# Tuning a minibinder against an HTH asnC-type domain-containing protein

The target, an HTH asnC-type domain-containing protein: MNAEKPHKQALSRRVSSTPPFTYNQAMETPLDPFDRKILEFVQRDCQVNAEVIAEAVGLSASAVQRRLRRLRAEKVITAEVAIVDPQVVGQRMQFIAGIELKDNYEALPRIRAWVQKEPEVQQLFYVTGAVDLVMVILSKSVKEYDALSARLMAEVPQVIRMTTNVVIDAMKSDLYVPVDE

The starting binder: MEGSKIYTFTPDELEELVEKLKEIYASAESIDDIKKINGVISHDRDGRKITVEAHPEKLPVVEEIKKKR

Predicted starting complex, target first:
Amino acid sequence: MNAEKPHKQALSRRVSSTPPFTYNQAMETPLDPFDRKILEFVQRDCQVNAEVIAEAVGLSASAVQRRLRRLRAEKVITAEVAIVDPQVVGQRMQFIAGIELKDNYEALPRIRAWVQKEPEVQQLFYVTGAVDLVMVILSKSVKEYDALSARLMAEVPQVIRMTTNVVIDAMKSDLYVPVDE
Amino acid sequence: MEGSKIYTFTPDELEELVEKLKEIYASAESIDDIKKINGVISHDRDGRKITVEAHPEKLPVVEEIKKKR
């Protein structure tokens, strides 16, 4: 007596046989507890072996790899990159700038385009409060930062003022996102 | 506060100051005096300037840097 019911899927109660193409493409799978545990592992080490994850969470290695493929395809995992020690590569200085704008609606597309060309700018935020933008920069020197700020002032006329603090200690620069419920 | 002075720094002077402030911070000496450094770099349509406001008696490294240059 075989317990397999091989044609259950073939008889598929989802004969809501809507065009299969639409069915497959429209669905996003909610995160389950295994997905969340996998995300914990890969956020700490994206090169971790799937077998290590599988053993820790109680899945097969192939199941972990399938879930990782889905998490990447659905952009739950948006990027997998190395994080470099800035000191080792000579980016010894970090700056945090508050930027005051005029005509914000017109300024923001210009700044969004400008920032894509500037690898020294790590982050740029449109914020509430006294300033309009907060910019985080890694740089080799004050002279290089000065040149960057001059380029911004030249290319974006709406920038009224930039006031910059030099970071003395980057106590935490983590991109980890807690995934526990 | 009373007793503070405002200095105009070059980029090289500011780099030296930052390195010294990192050393002071790491040794836990005079941590309170670090926070009195204001307006390090300001850039507006009239130009760029680097100003450092500090108490020379509490953070003498600022005057030591200016004297060397």

Each variant's structure and change in binding are computed predictions, not measurements.

## The first helix

What consequence do Leu14 to Ala and Val18 to Leu have for binding? In the binder's first helix, Leu14 rests on target Val142, and Val18 on target Met93 and Val166.

Predicted binding becomes weaker, so the starting design remains the template, the best so far. The variant cannot be placed reliably, perhaps because this hydrophobic patch is sensitive to side-chain size.

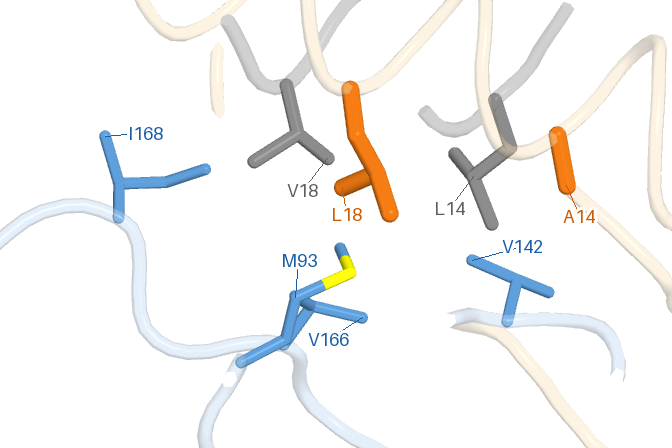
Val18 to Leu and Leu14 to Ala (old side chains gray, new orange), with target Met93, Val142, Val166 and Ile168 in blue. The close-ups each come from a single predicted structure, whose polar contacts are dashed; a bond that most other predictions lack is treated as absent in the text.

What do Leu14 to Phe, Tyr25 to Gly, Ile34 to His and Asp44 to Pro do to the complex? Leu14 meets target Val142, and Tyr25 meets target Ile168 and Asp169. Ile34 grazes target Ile168, and Asp44 grazes target Met153, Ile160 and Arg161.

They are predicted to weaken it and are dropped. No dependable arrangement emerges. Glycine in a helix and proline in a strand could both unsettle the fold.

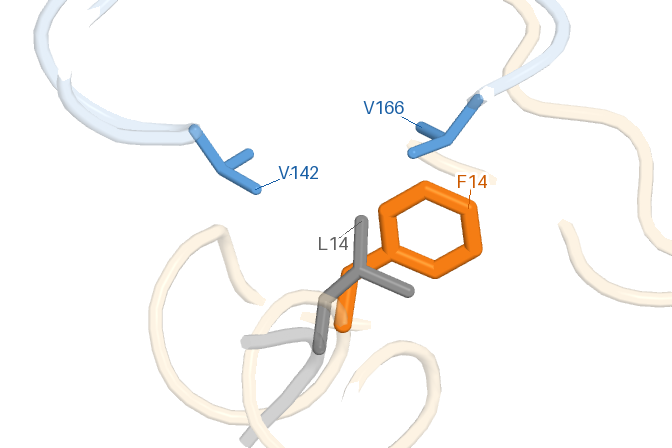
Leu14 to Phe beside target Val142 and Val166.

Is there any binding benefit from Glu15 to Gln and Asp46 to Asn? Glu15 lies against target Met93, Ser141 and Val142, hydrogen-bonding to the Val142 backbone. Loop residue Asp46 has no lasting target contact.

Yes, there is a predicted benefit, and this becomes the template. Gln15 keeps the hydrogen bond but leaves Met93, and binder Lys22 loses its bond to the target's Arg92 backbone. These contacts do not explain the gain.

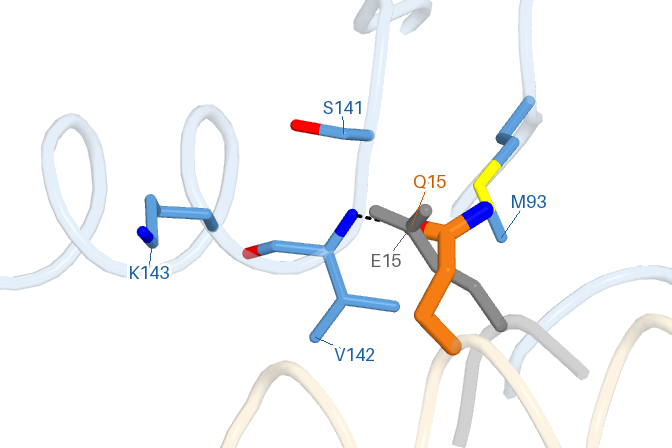
Glu15 to Gln with target Met93, Ser141, Val142 and Lys143.

## The pairing strand and its surroundings

How do Tyr25 to His and Ile41 to Gln affect binding? Tyr25 covers target Ile168, Asp169 and Met171. Ile41, in the binder's second strand, touches target Tyr145 and Thr164 and pairs backbone to backbone with the latter.

Modelled binding becomes weaker, and the template stays. His25 retains a hydrogen bond to Asp169 but loses Met171, while Gln41 keeps only Tyr145. Reduced packing or lost strand pairing could be responsible.

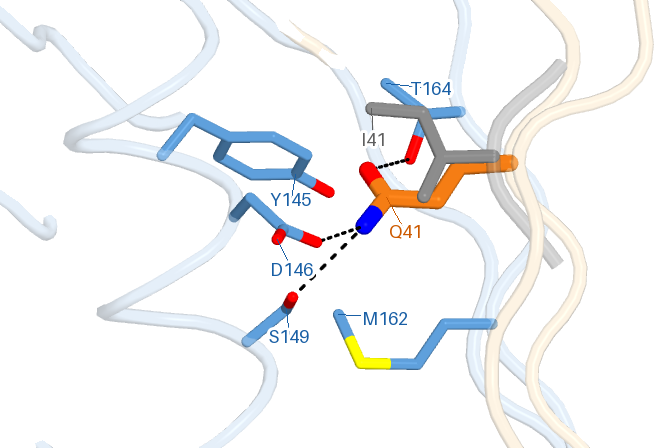
Ile41 to Gln near target Tyr145, Met162 and Thr164.

What do Ile41 to Leu, His43 to Arg and Arg48 to Lys do to the strength of the complex? Ile41 sits on target Tyr145 and Thr164, His43 contacts target Ser149 and Met153, and third-strand Arg48 forms a salt bridge with target Asp146.

Nothing notable is predicted, so none is kept. Leu41 preserves the backbone pairing but loses packing against Thr164, while Arg43 and Lys48 both bridge to Asp146. Gains and losses may cancel.

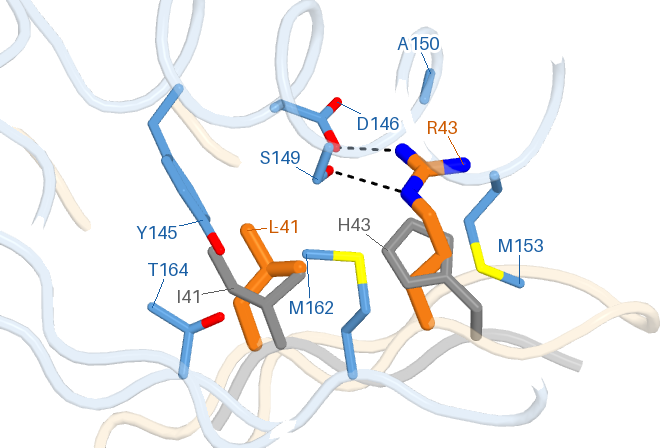
His43 to Arg and Ile41 to Leu with target Tyr145, Asp146, Ser149 and Thr164.

Does binding benefit from His55 to Thr and Leu59 to Glu? These residues, in a binder loop and the third helix, make no steady contact with the target.

Yes, a benefit is computed, and both join the template. Neither new residue engages the target, although binder Gln15 regains target Met93. Any effect is presumably indirect.

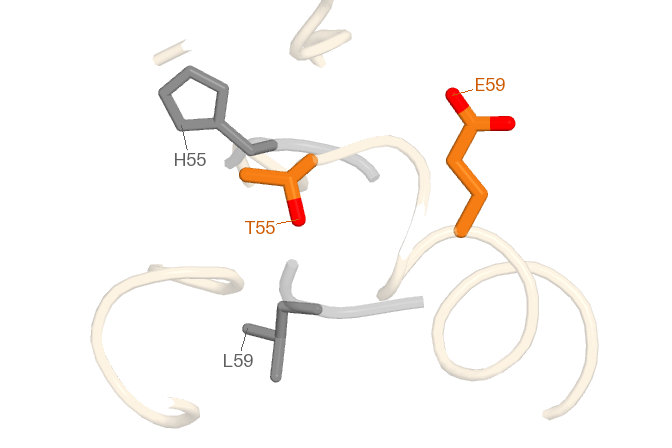
His55 to Thr and Leu59 to Glu, with no target residue close enough to draw.

What consequence do Asp12 to Asn and Ile41 to Phe have? First-helix Asp12 forms a salt bridge with target Lys143, and Ile41 rests on target Tyr145 and Thr164.

Predicted binding becomes much weaker, and both are discarded. The salt bridge disappears. Phe41 keeps the same partners, but binder Arg45 loses its bond to the target's Met153 backbone and nears the like-charged target Lys102. Both lost charge pairing and added bulk may contribute.

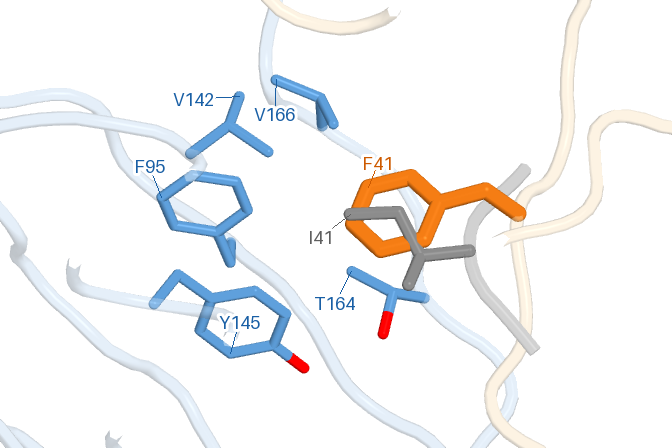
Ile41 to Phe among target Phe95, Tyr145, Thr164 and Val166.

What happens to the complex with Val18 to Glu, Ile41 to Val, Asp44 to Asn and Arg45 to Ile? Val18 and Ile41 supply the packing already described, and Asp44 touches target Arg161. Loop residue Arg45 hydrogen-bonds to the target backbone at Met153, Val156 and Val159.

It weakens greatly in the prediction, leaving the template unchanged. The binder finds no trustworthy placement. Plausibly, glutamate suits a hydrophobic patch poorly, and isoleucine cannot replace arginine's side-chain hydrogen bonds.

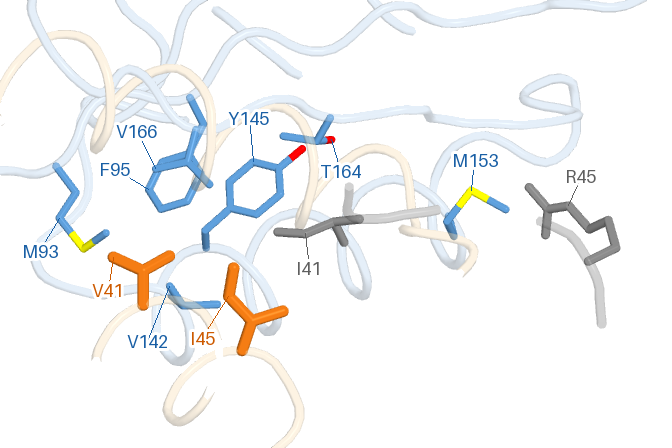
Ile41 to Val and Arg45 to Ile, overlaid on the template's pose, with target Tyr145, Met153 and Thr164.

## Along the helix face

Is anything gained from Asp12 to Asn and Leu21 to Ile? Asp12 pairs with target Lys143, and Leu21 leans on target Ile168.

No, the pair is a large predicted liability and is dropped. Ile21 still reaches Ile168, but the salt bridge is gone, and binder Arg45 loses contacts with target Val156 and Pro157. Two poor results now implicate Asn12, though neither isolates it.

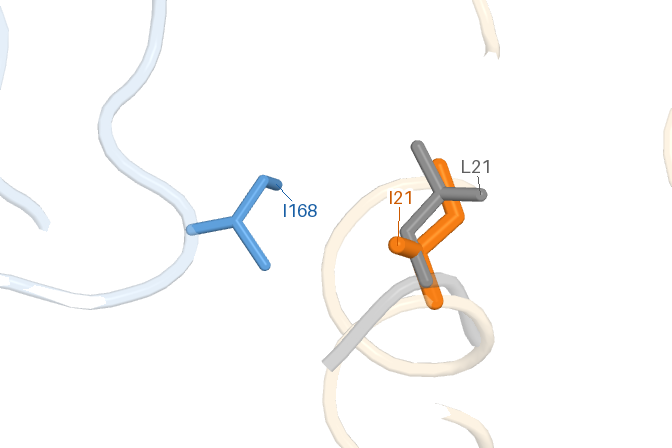
Leu21 to Ile beside target Ile168.

How does binding respond to Gln15 to Glu and Arg48 to Gln? Gln15 bonds to the target's Val142 backbone, and Arg48 bridges to target Asp146.

It is expected to become much weaker, so the template stands. The binder's position is too uncertain to read contacts. Since the starting design accommodates Glu15, losing the positive charge at 48 is the likelier cause.

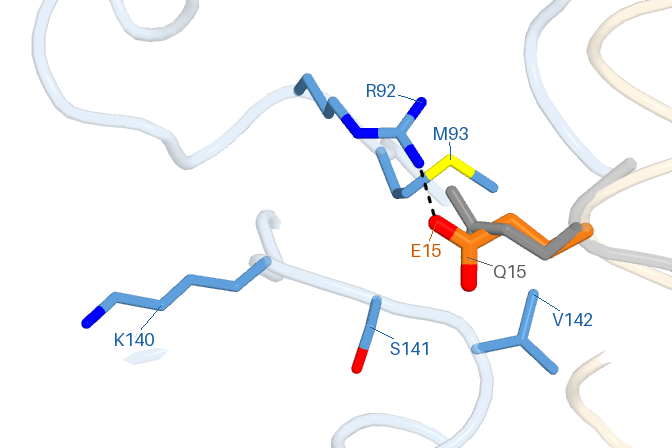
Gln15 to Glu near target Met93, Ser141 and Val142.

What do Lys22 to Phe and Tyr25 to Asn do to the complex? Both original residues touch target Ile168, and Tyr25 also reaches target Met171 and hydrogen-bonds to target Asp169.

They sharply weaken the modelled complex and are not kept. Both new residues contact only Ile168, and binder Gln15 slips off target Met93. Asparagine probably lacks the reach and broad surface of tyrosine.

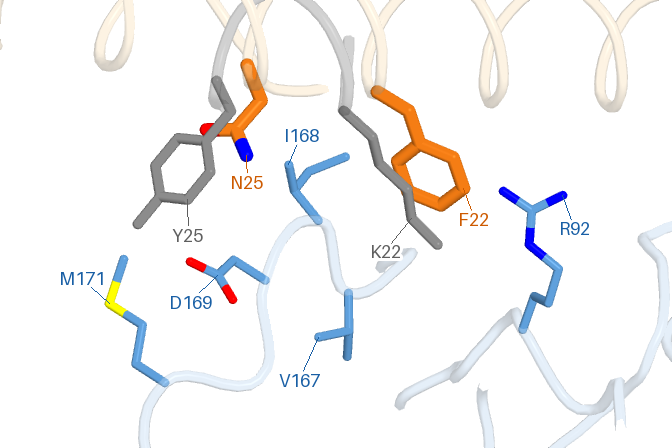
Tyr25 to Asn and Lys22 to Phe with target Ile168, Asp169 and Met171.

## Around the second strand

Is there any benefit from Gly39 to Ala, Val61 to Phe and Lys66 to Leu? Neither Gly39, in the second strand, nor the two third-helix residues hold a target contact.

Yes, predicted binding improves, and all three enter the template. Ala39 just brushes target Thr164 and Asn165, while the others stay unengaged. Alanine may steady the strand, but the contacts explain little.

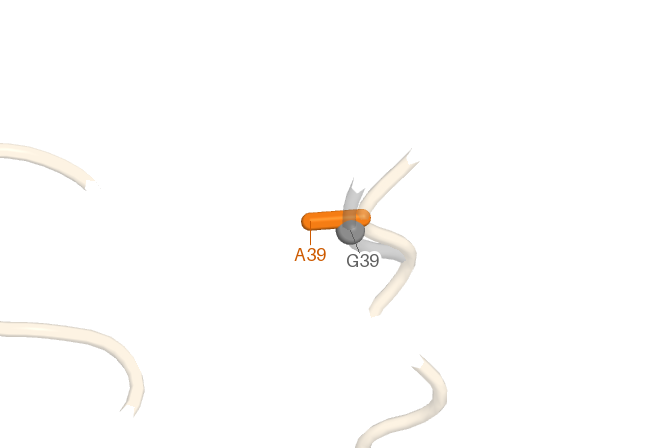
Gly39 to Ala, with no target residue near enough to show.

What consequence do Gln15 to Asp, His43 to Tyr and Arg48 to Val have? Gln15 touches target Met93, Ser141 and Val142. His43 meets target Ser149, Ala150, Met153 and the Met162 backbone, and Arg48 pairs with target Asp146.

Computed binding becomes far weaker, and the template is retained. Asp15 loses Met93, Tyr43 hydrogen-bonds to Asp146 instead of Ser149, and Val48 merely grazes Asp146. Leaving that aspartate without a positive partner again looks costly.

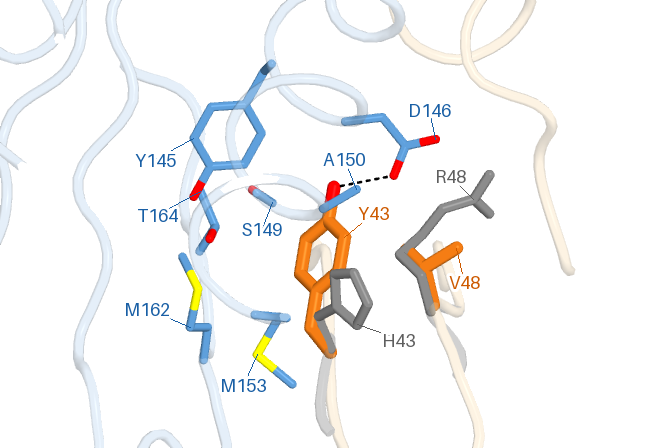
His43 to Tyr and Arg48 to Val with target Asp146, Ser149, Met153 and Met162.

What do Val18 to Lys and Ile41 to Val do to the strength of the complex? Val18 contacts target Met93 and Val166, while Ile41 now nestles against target Phe95, Tyr145 and Thr164.

They weaken it greatly in the prediction and are set aside. Val41 retains only its backbone bond. Lys18 keeps its neighbours but brings charge to a nonpolar surface. New bonds from binder Lys22 to target Ile168 and Asp169 apparently cannot compensate.

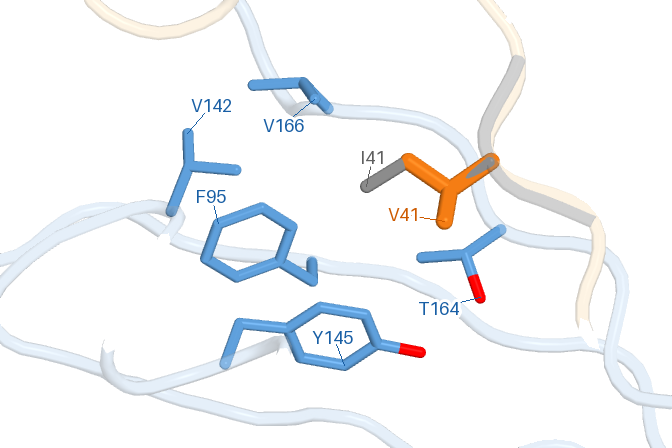
Ile41 to Val among target Phe95, Tyr145 and Thr164.

Does binding gain from Ser30 to Asn, Asn38 to Ile, Ser42 to Ile and His43 to Arg? Ser30 and Asn38 lack stable target contacts, Ser42 skims target Met162, and His43 lies against target Ser149, Ala150 and Met153.

Yes, a gain is predicted, and all four are carried forward. Ile42 rests on target Arg161, although binder Ile41 leaves target Phe95. Arg43 keeps histidine's contacts and adds a salt bridge to target Asp146 and a hydrogen bond to its backbone. These additions may help, but Arg43 also appears in the neutral step, so it cannot take sole credit.

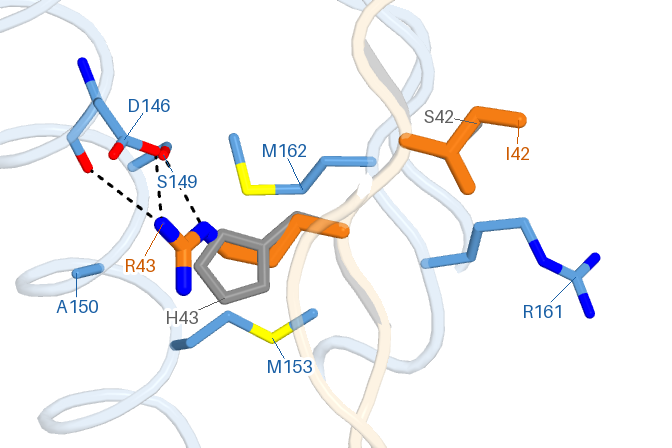
His43 to Arg and Ser42 to Ile with target Asp146, Ser149, Arg161 and Met162.

## The whole interface

That last template is the best design overall, with a confidently modelled interface and far better predicted binding than the start: MEGSKIYTFTPDELQELVEKLKEIYASAENIDDIKKIIAVIIRDRNGRKITVEATPEKEPFVEEILKKR

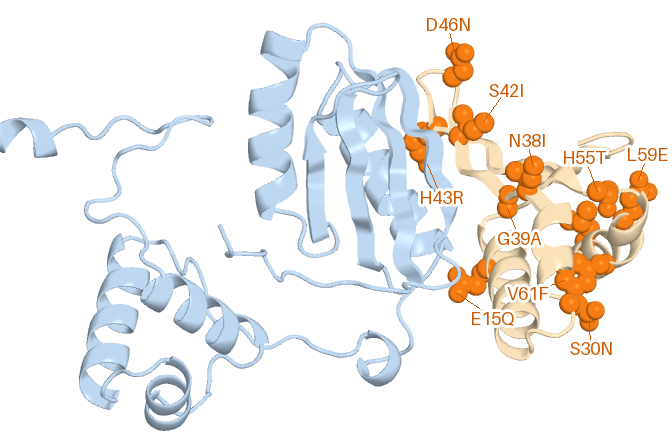
The final complex, with the target pale blue, the binder pale orange and side chains that differ from the start as orange spheres.

Every step combines substitutions, so individual preferences are inferences. Along the binder's first helix, the predictions favor nonpolar Pro11, Leu14, Val18 and Leu21 over the target's Val142, Met93, Val166 and Ile168. They also favor an acid at binder position 12 for target Lys143, glutamine at 15 for the target's Val142 backbone, and tyrosine at 25 spanning target Ile168, Asp169 and Met171.

Along the second strand, they favor backbone pairing with target Met162 and Thr164, with isoleucine, or possibly leucine, at binder position 41. Positive side chains at 43 and 48 suit target Asp146, and arginine at 45 supplies hydrogen bonds to the target backbone between Met153 and Val159.

The predictions argue against neutralizing binder positions 12 or 48, resizing 14, putting charge at 18, shrinking 25, or making 41 smaller, polar or aromatic.